Biochemist: The site on this bacterial MaoC-like domain-containing protein mixes a strand's polar backbone with greasy and charged side chains. How does a 72-residue minibinder make up for the water it displaces from such a surface?

The target is: MLTNSLTPGRRVAVQVVEALTRTQIVQYAGASGDFNPIHTDEVFATEIAGLPSVMAHGMLTMGLVARALTQVVSQEHISAFGGRFKSSVWPGDTITVGLTLSTVDIGTVDIVATNQSGTELFTGYARVMLPA

The starting binder is: DDEIDALLSSWLGFEVNIRFRKKGGKRKATVEVIDEDGNPIPVSPKALKRQMISVLSDLLGPDDDDIEVEED

Computed backbone of the complex, before any changes:
């Protein structure tokens, strides 16, 4: 069954976060148990790891993608979800998830998450069960 | 251990693939993690389940009594 929000070949954009905060990253560290100091300690991230700031967890990004996906496809109709992390996510980023029902690979939703500059953060797919 | 530490530090270039199925009235997820070179990485189901807490909560939904992650 096709979802109410998806038309084959037409991109749907879902903004999942506006100006990601360091607090949101710390909250995810607590939820996920991933307290690596590159995510939680600005001094460590910049002075030891050589990063421009603390970095969001990659899985925080994939979680936001999943949330966008379930806004347009009921979770019970999703048989697979996956993808590749393309770029780091930083405090201040605004993230938009683009979802397109494929016209060539029946039952596939193509997924691209981008930041405010158009940088691809995550590219992937979902497999959705279609009615006969 | 080193592959797990890399996952905790940086996911950049990594691929995650999740398959869902229904087993015994519950939705279950099988997860595969592939490094930036295309090699599958062995990950502990417990560590992975917590790392993926947001993804699994949204995709397994409130219809299940438990959220489970299985190695393939």
């Amino acid at each position: 069954m096709l979802t109410n929000s998806l038309t084959p070949g037409r991109r749907v954009a879902v903004q999942v976060v506006e100006a990601l905060t360091r607090t949101q990253i710390v909250q995810y560290a607590g939820a996920s148990g991933d307290f690596n100091p590159i995510h939680t300690d600005e001094v460590f991230a910049t002075e030891i790891a050589g990063l421009p700031s603390v970095m969001a967890h990659g899985m925080l990004t994939m979680g936001l993608v999943a949330r966008a996906l379930t806004q347009v496809v009921s979770q019970e109709h999703i048989s697979a979800f996956g993808g590749r992390f393309k770029s780091s996510v930083w405090p201040g980023d605004t993230i938009t998830v683009g979802l397109t029902l494929s016209t060539v690979d029946i039952g596939t939703v193509d997924i691209v998450a981008t930041n405010q500059s158009g940088t691809e953060l995550f590219t992937g797919y979902a497999r959705v069960m279609l009615p006969a | 251990d080193d592959e797990i530490d890399a996952l905790l530090s940086s996911w950049l270039g990594f691929e995650v693939n999740i398959r869902f199925r229904k087993k015994g009235g519950k939705r279950k997820a099988t997860v595969e993690v592939i490094d930036e070179d295309g090699n599958p990485i062995p990950v502990s189901p417990k560590a992975l389940k917590r790392q993926m807490i947001s993804v699994l909560s949204d995709l397994l939904g409130p219809d299940d009594d438990d959220i489970e992650v299985e190695e393939d």

Structural biologist: We can compare each mutant with the parent, the best design so far. Every structure and binding outcome here is a computer prediction, not a measurement.

Biochemist: What about changing the binder's I to L at position 18 and V to L at position 55?

Structural biologist: The predicted effect is neutral, so the parent stays. On the binder's first strand, L18 keeps the backbone hydrogen bond and packing with target F81. On its second helix, L55 still meets target M62 but trades F81 for G63. Similar hydrophobic side chains seem tolerated.

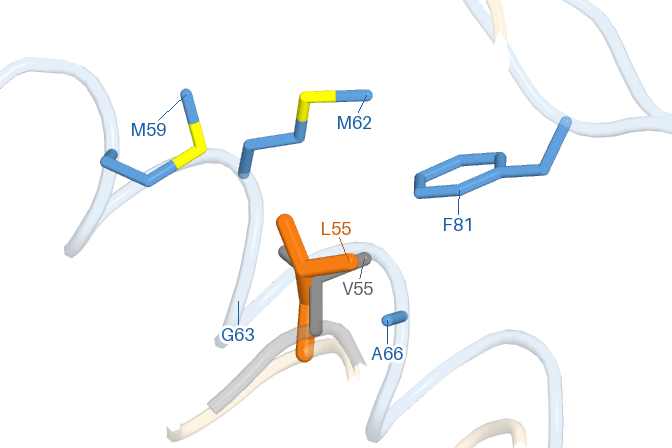
V to L at position 55, with the old side chain gray, the new one orange and target residues including M62, G63 and F81 blue. These views use one predicted model apiece and draw its polar contacts as dashes; some don't hold up in repeat predictions, and the text doesn't count them.

Biochemist: And I to K at position 18 with R to Y at position 19?

Structural biologist: A large predicted loss, with no reliable placement of the binder. Its R19 only grazed the target, so I suspect the charge replacing I18 beside target F81.

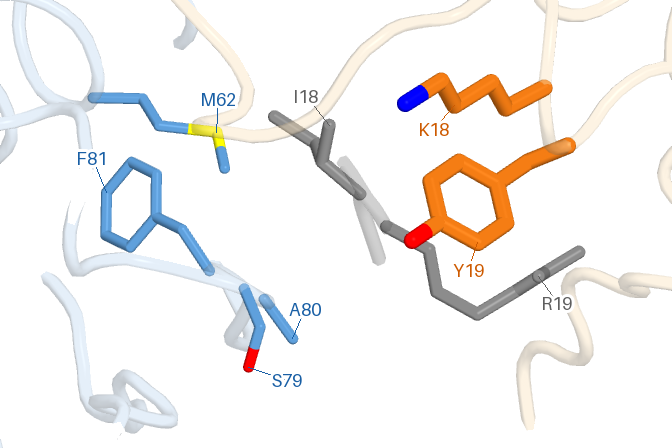
I to K at position 18 and R to Y at position 19, overlaid on the parent's pose near target S79, A80 and F81.

Biochemist: R to K at position 19, with D to Y at position 63?

Structural biologist: It ranks about the same and is not kept. Binder K19 skims target S79 and A80 as arginine did, and loop position 63 has no lasting contact either way.

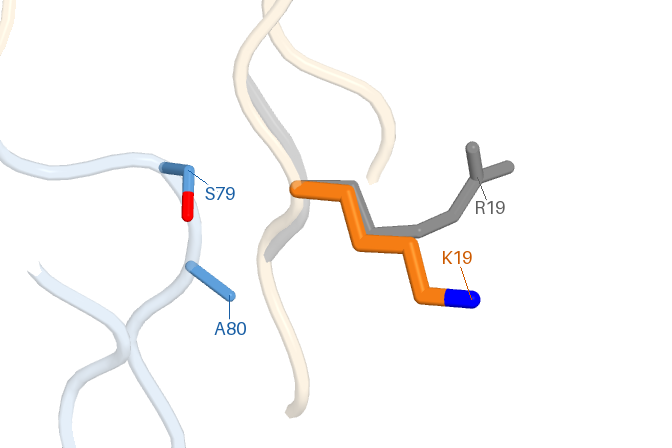
R to K at position 19, beside target S79 and A80.

Biochemist: How about V to Q at position 16 and G to L at position 61?

Structural biologist: That mutant ranks far worse, and its pose is uncertain. Binder V16 lay against target M62 and F85, while G61 hardly reached target Q75. A polar amide probably suits that greasy patch poorly, though losing the flexible loop glycine could also matter.

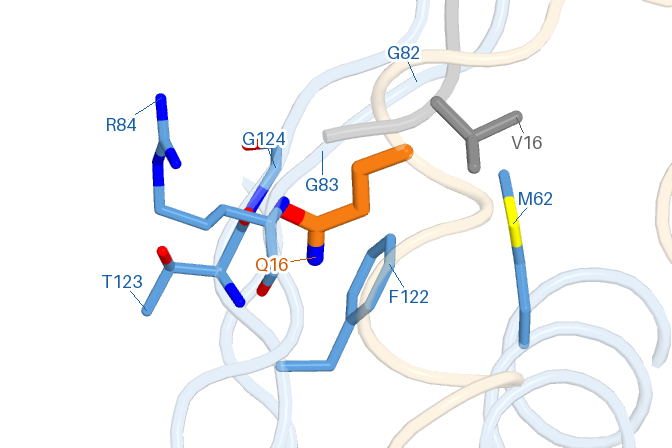
V to Q at position 16, overlaid on the parent's pose near target M62, G83 and R84.

Biochemist: F to I at position 20, plus Q to Y at position 51?

Structural biologist: A predicted gain, and both changes enter the parent. Binder I20 keeps the backbone bond to target S79 but gives up I78 and A80. Binder Y51 keeps its backbone bond to target Y28 and leaves D34. Those losses hardly explain a gain. The benefit may come from binder D58, which now reaches target A66, R67 and Q75.

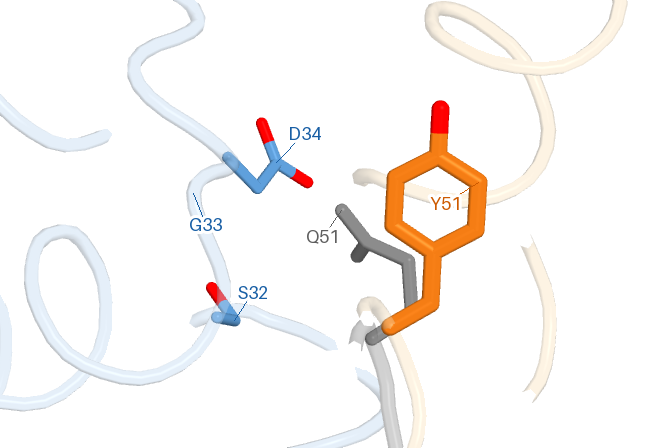
Q to Y at position 51, near target S32, G33 and D34.

Biochemist: What happens with F to L at position 14 and V to P at position 55?

Structural biologist: It underperforms in silico. Binder L14 preserves the backbone bond to target F85, while P55 leaves target F81 and picks up M59 and G63. Proline lacks an amide hydrogen and may distort the helix.

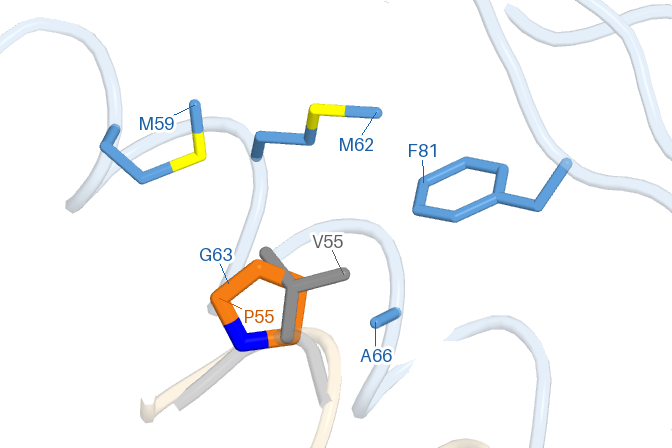
V to P at position 55, among target M59, M62, G63 and F81.

Biochemist: M to L at position 52 and I to V at position 53?

Structural biologist: The predicted effect is negative. These helix residues still touch target M59 and A31, respectively, so the contacts offer no clear reason.

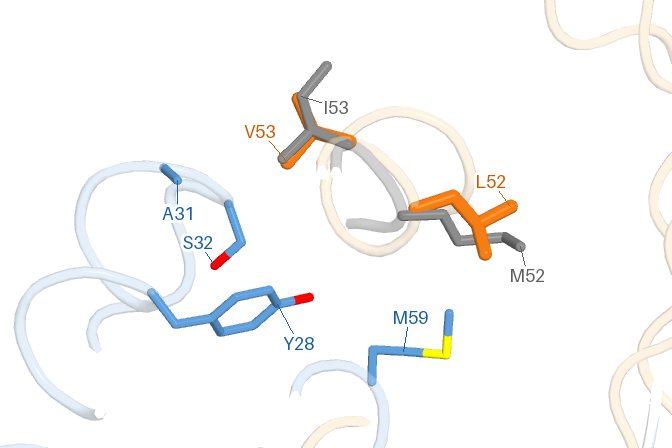
M to L at position 52 and I to V at position 53, with target Y28, A31, S32 and M59.

Biochemist: And D to E at position 58 with D to E at position 65?

Structural biologist: This outperforms the parent in silico and replaces it. Binder D58 hydrogen-bonded to the backbone of target R67; E58 forms a salt bridge with that arginine and a hydrogen bond to target T70. Binder R27 and G61 also gain contacts with target Q75. Loop position 65 stays out of the interface, so glutamate's extra reach at 58 is the likelier cause.

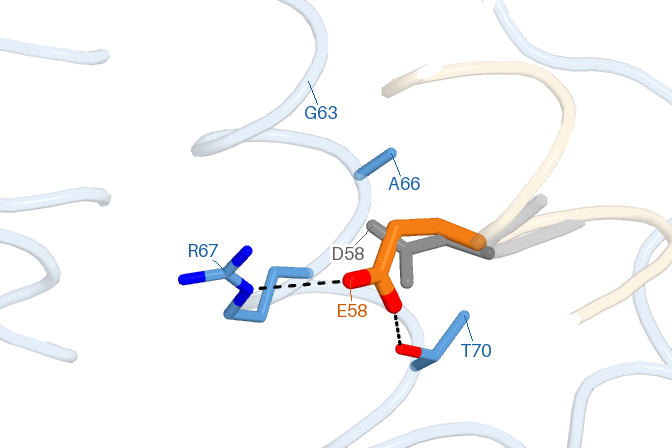
D to E at position 58, beside target A66, R67 and T70.

Biochemist: What of W to S at position 11 and S to G at position 54?

Structural biologist: There is little predicted difference, and the parent stands. In the binder's loop, S11 retains target F85 but loses G58 and M59, while G54 in the helix largely lets go of target Y28. That packing appears dispensable here.

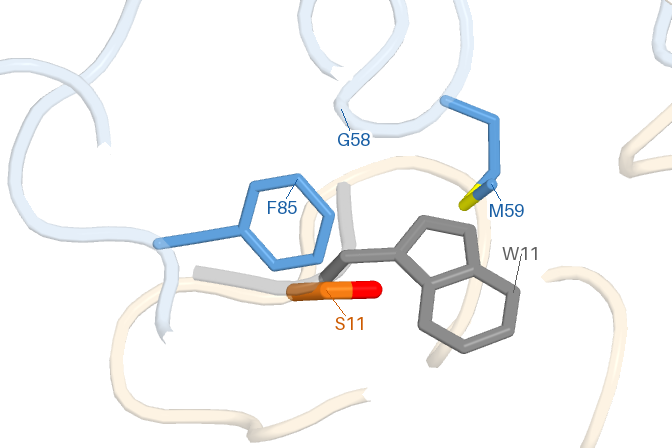
W to S at position 11, near target G58, M59 and F85.

Biochemist: I to V at position 53, with E to K at position 58?

Structural biologist: A predicted loss. Binder V53 loses target A31, and K58 loses both the salt bridge to target R67 and the bond to T70. A positive charge beside arginine is plausibly unfavorable, but either change could contribute.

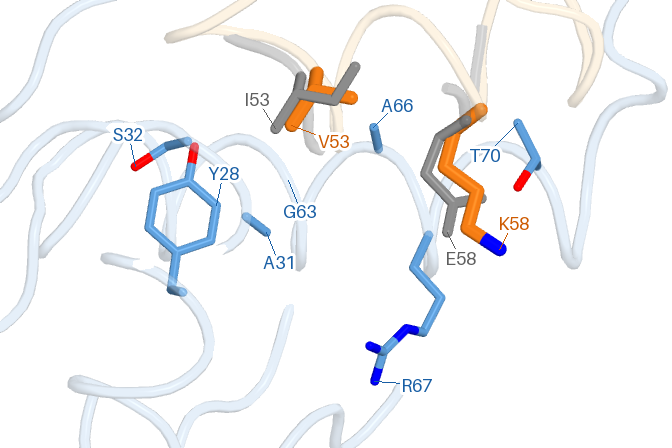
I to V at position 53 and E to K at position 58, with target A31, S32, R67 and T70.

Biochemist: How do M to L at position 52 and I to V at position 53 fare on the current parent?

Structural biologist: Again the pair ranks worse. Both keep their partners, but binder R27, V55 and L59 lose packing with target E76, G63 and I78, respectively. Small differences in shape may shift how the binder sits.

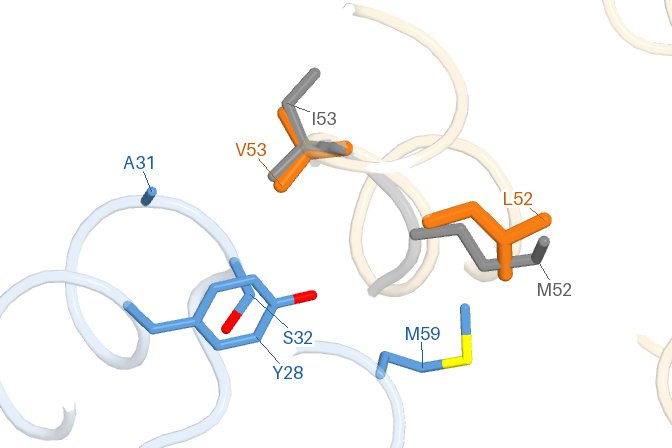
M to L at position 52 and I to V at position 53, beside target A31, S32 and M59.

Biochemist: I to V at position 53 together with V to P at position 55?

Structural biologist: The mutant underperforms in silico. Binder V53 adds target Y28, but P55 loses target F81, and binder E58 loses its bond to target T70. That would fit a disturbed helix.

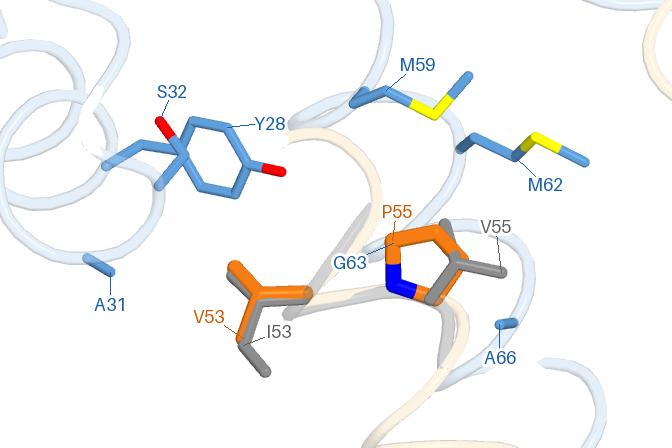
I to V at position 53 and V to P at position 55, near target Y28, A31, M62 and G63.

Biochemist: And S to G at position 54 with V to P at position 55?

Structural biologist: The predicted effect is negative. Binder G54 swaps packing on target Y28 for a backbone bond, and the same links to target F81 and T70 disappear. Since this glycine was tolerated in another mutant, proline is the stronger suspect.

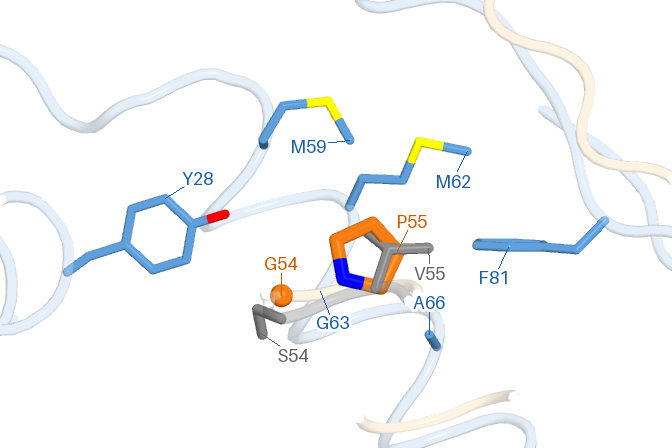
S to G at position 54 and V to P at position 55, with target Y28, M62 and F81.

Biochemist: V to P at position 55, plus E to K at position 58?

Structural biologist: It ranks far worse. Binder P55 loses target M62 and F81. Binder K58 still rests against target A66 and R67, but without the salt bridge or the bonds to T70 and Q75. The helix seems to lose hydrophobic and polar anchors at once.

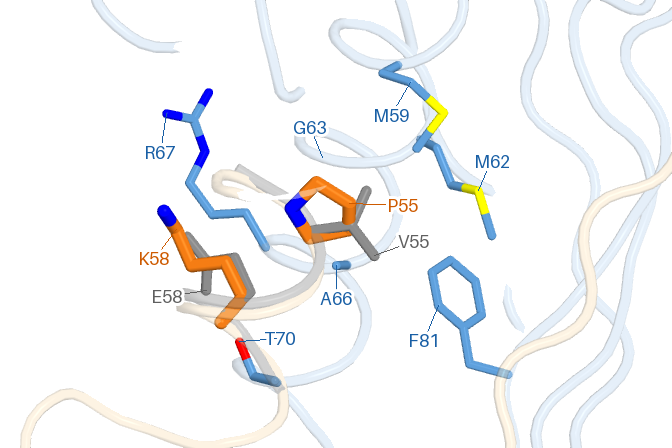
V to P at position 55 and E to K at position 58, among target M62, R67, T70 and F81.

Biochemist: What about L to K at position 59 and G to R at position 61?

Structural biologist: The predicted loss is large. Binder L59 nestled against target I78 and F81, and the backbone of binder G61 bonded to target Q75. Neither replacement holds a contact, perhaps because these long, charged side chains prefer water.

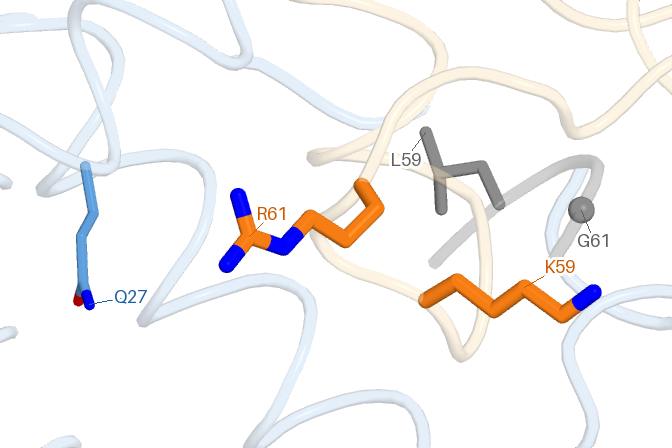
L to K at position 59 and G to R at position 61, with the parent overlaid on the mutant's pose and target Q27 drawn.

Biochemist: E to D at position 58, with G to H at position 61?

Structural biologist: It underperforms by a wide margin in silico. Binder D58 loses target A66, T70 and the R67 salt bridge, while binder H61 loses the backbone bond to target Q75. Aspartate looks too short, and histidine may disfavor a loop shape that glycine allows.

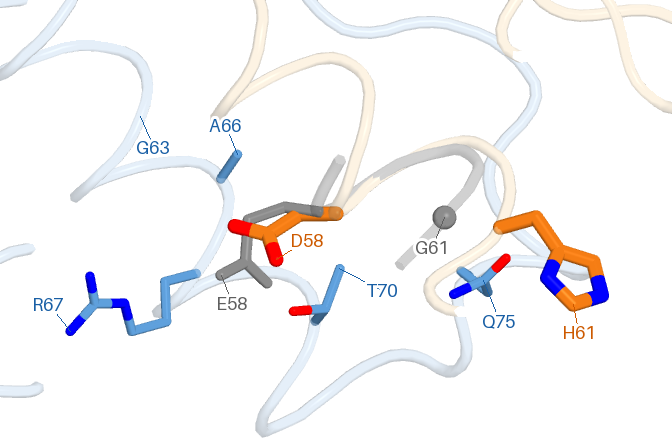
E to D at position 58 and G to H at position 61, near target A66, R67, T70 and Q75.

Biochemist: S to D at position 10 and R to E at position 27?

Structural biologist: That ranks worse. Binder D10, in the first helix, gains packing on target M55. On the second strand, however, E27 gives up arginine's hydrogen bonds to target Q75 and its packing on Q75 and E76. Binder E58 and G61 lose their Q75 bonds too. Repulsion from E76 may play a part.

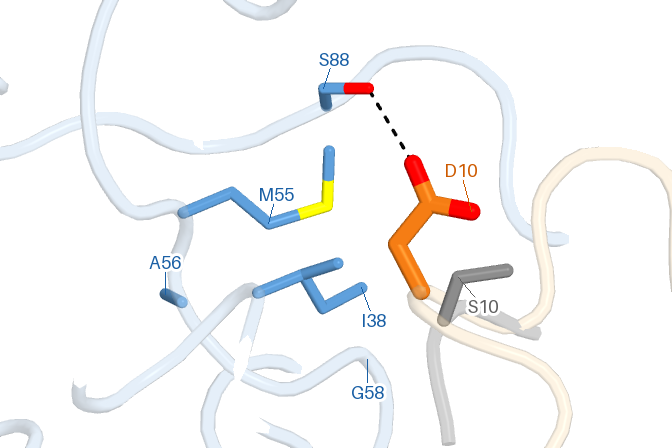
S to D at position 10, beside target I38, M55 and G58.

Biochemist: And R to H at position 27 with D to L at position 35?

Structural biologist: The predicted effect is strongly negative. Binder H27 scarcely reaches target Q75, and binder G61 loses its bond there. Loop residue D35 only brushed target R84, and L35 makes no stable contact. Losing arginine probably matters, though the two changes cannot be separated.

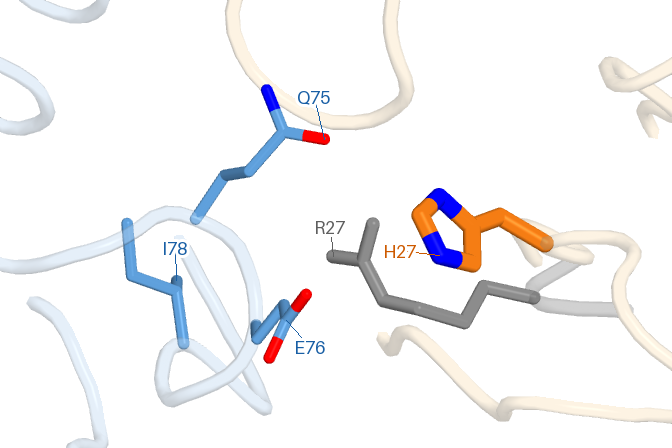
R to H at position 27, near target Q75, E76 and I78.

Biochemist: Which design comes out best overall?

Structural biologist: The one carrying F to I at position 20, Q to Y at position 51, and D to E at positions 58 and 65. It ranks far better than the start, with a confidently predicted interface.

Its sequence is: DDEIDALLSSWLGFEVNIRIRKKGGKRKATVEVIDEDGNPIPVSPKALKRYMISVLSELLGPDDEDIEVEED

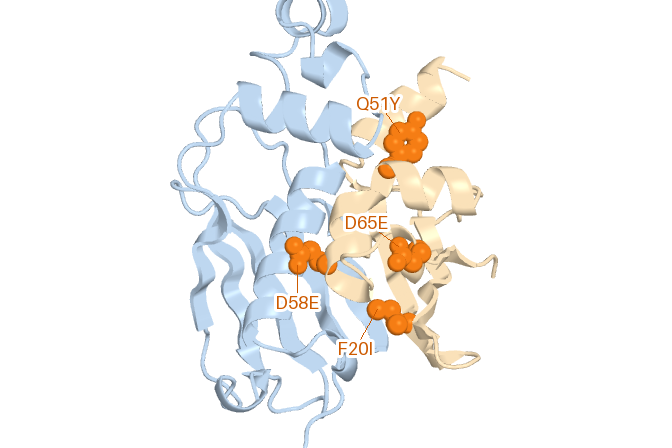
The final complex, with the target pale blue, the binder pale orange and side chains that differ from the start as orange spheres.

Biochemist: So what does this target want from a binder?

Structural biologist: The predictions favor a strand, binder positions 13 to 20, whose backbone pairs with target S79, F81, G83 and F85. It carries hydrophobic side chains at 16 and 18, against target M62, F85 and F81. The second helix adds aliphatic residues at 55 and 59 for target M62, I78 and F81, and does better with M52 and I53 than with leucine and valine.

On the polar side, they favor glutamate at 58 to reach target R67 and T70, with arginine at 27 and glycine at 61 to engage target Q75. Binder positions 11, 19, 54 and 63 look more forgiving.

Because the changes come in pairs, each preference is an inference. Still, the predictions argue against polar or charged residues at 16, 18 and 59, proline at 55, a shorter or positive side chain at 58, bulk at 61, and giving up the arginine at 27.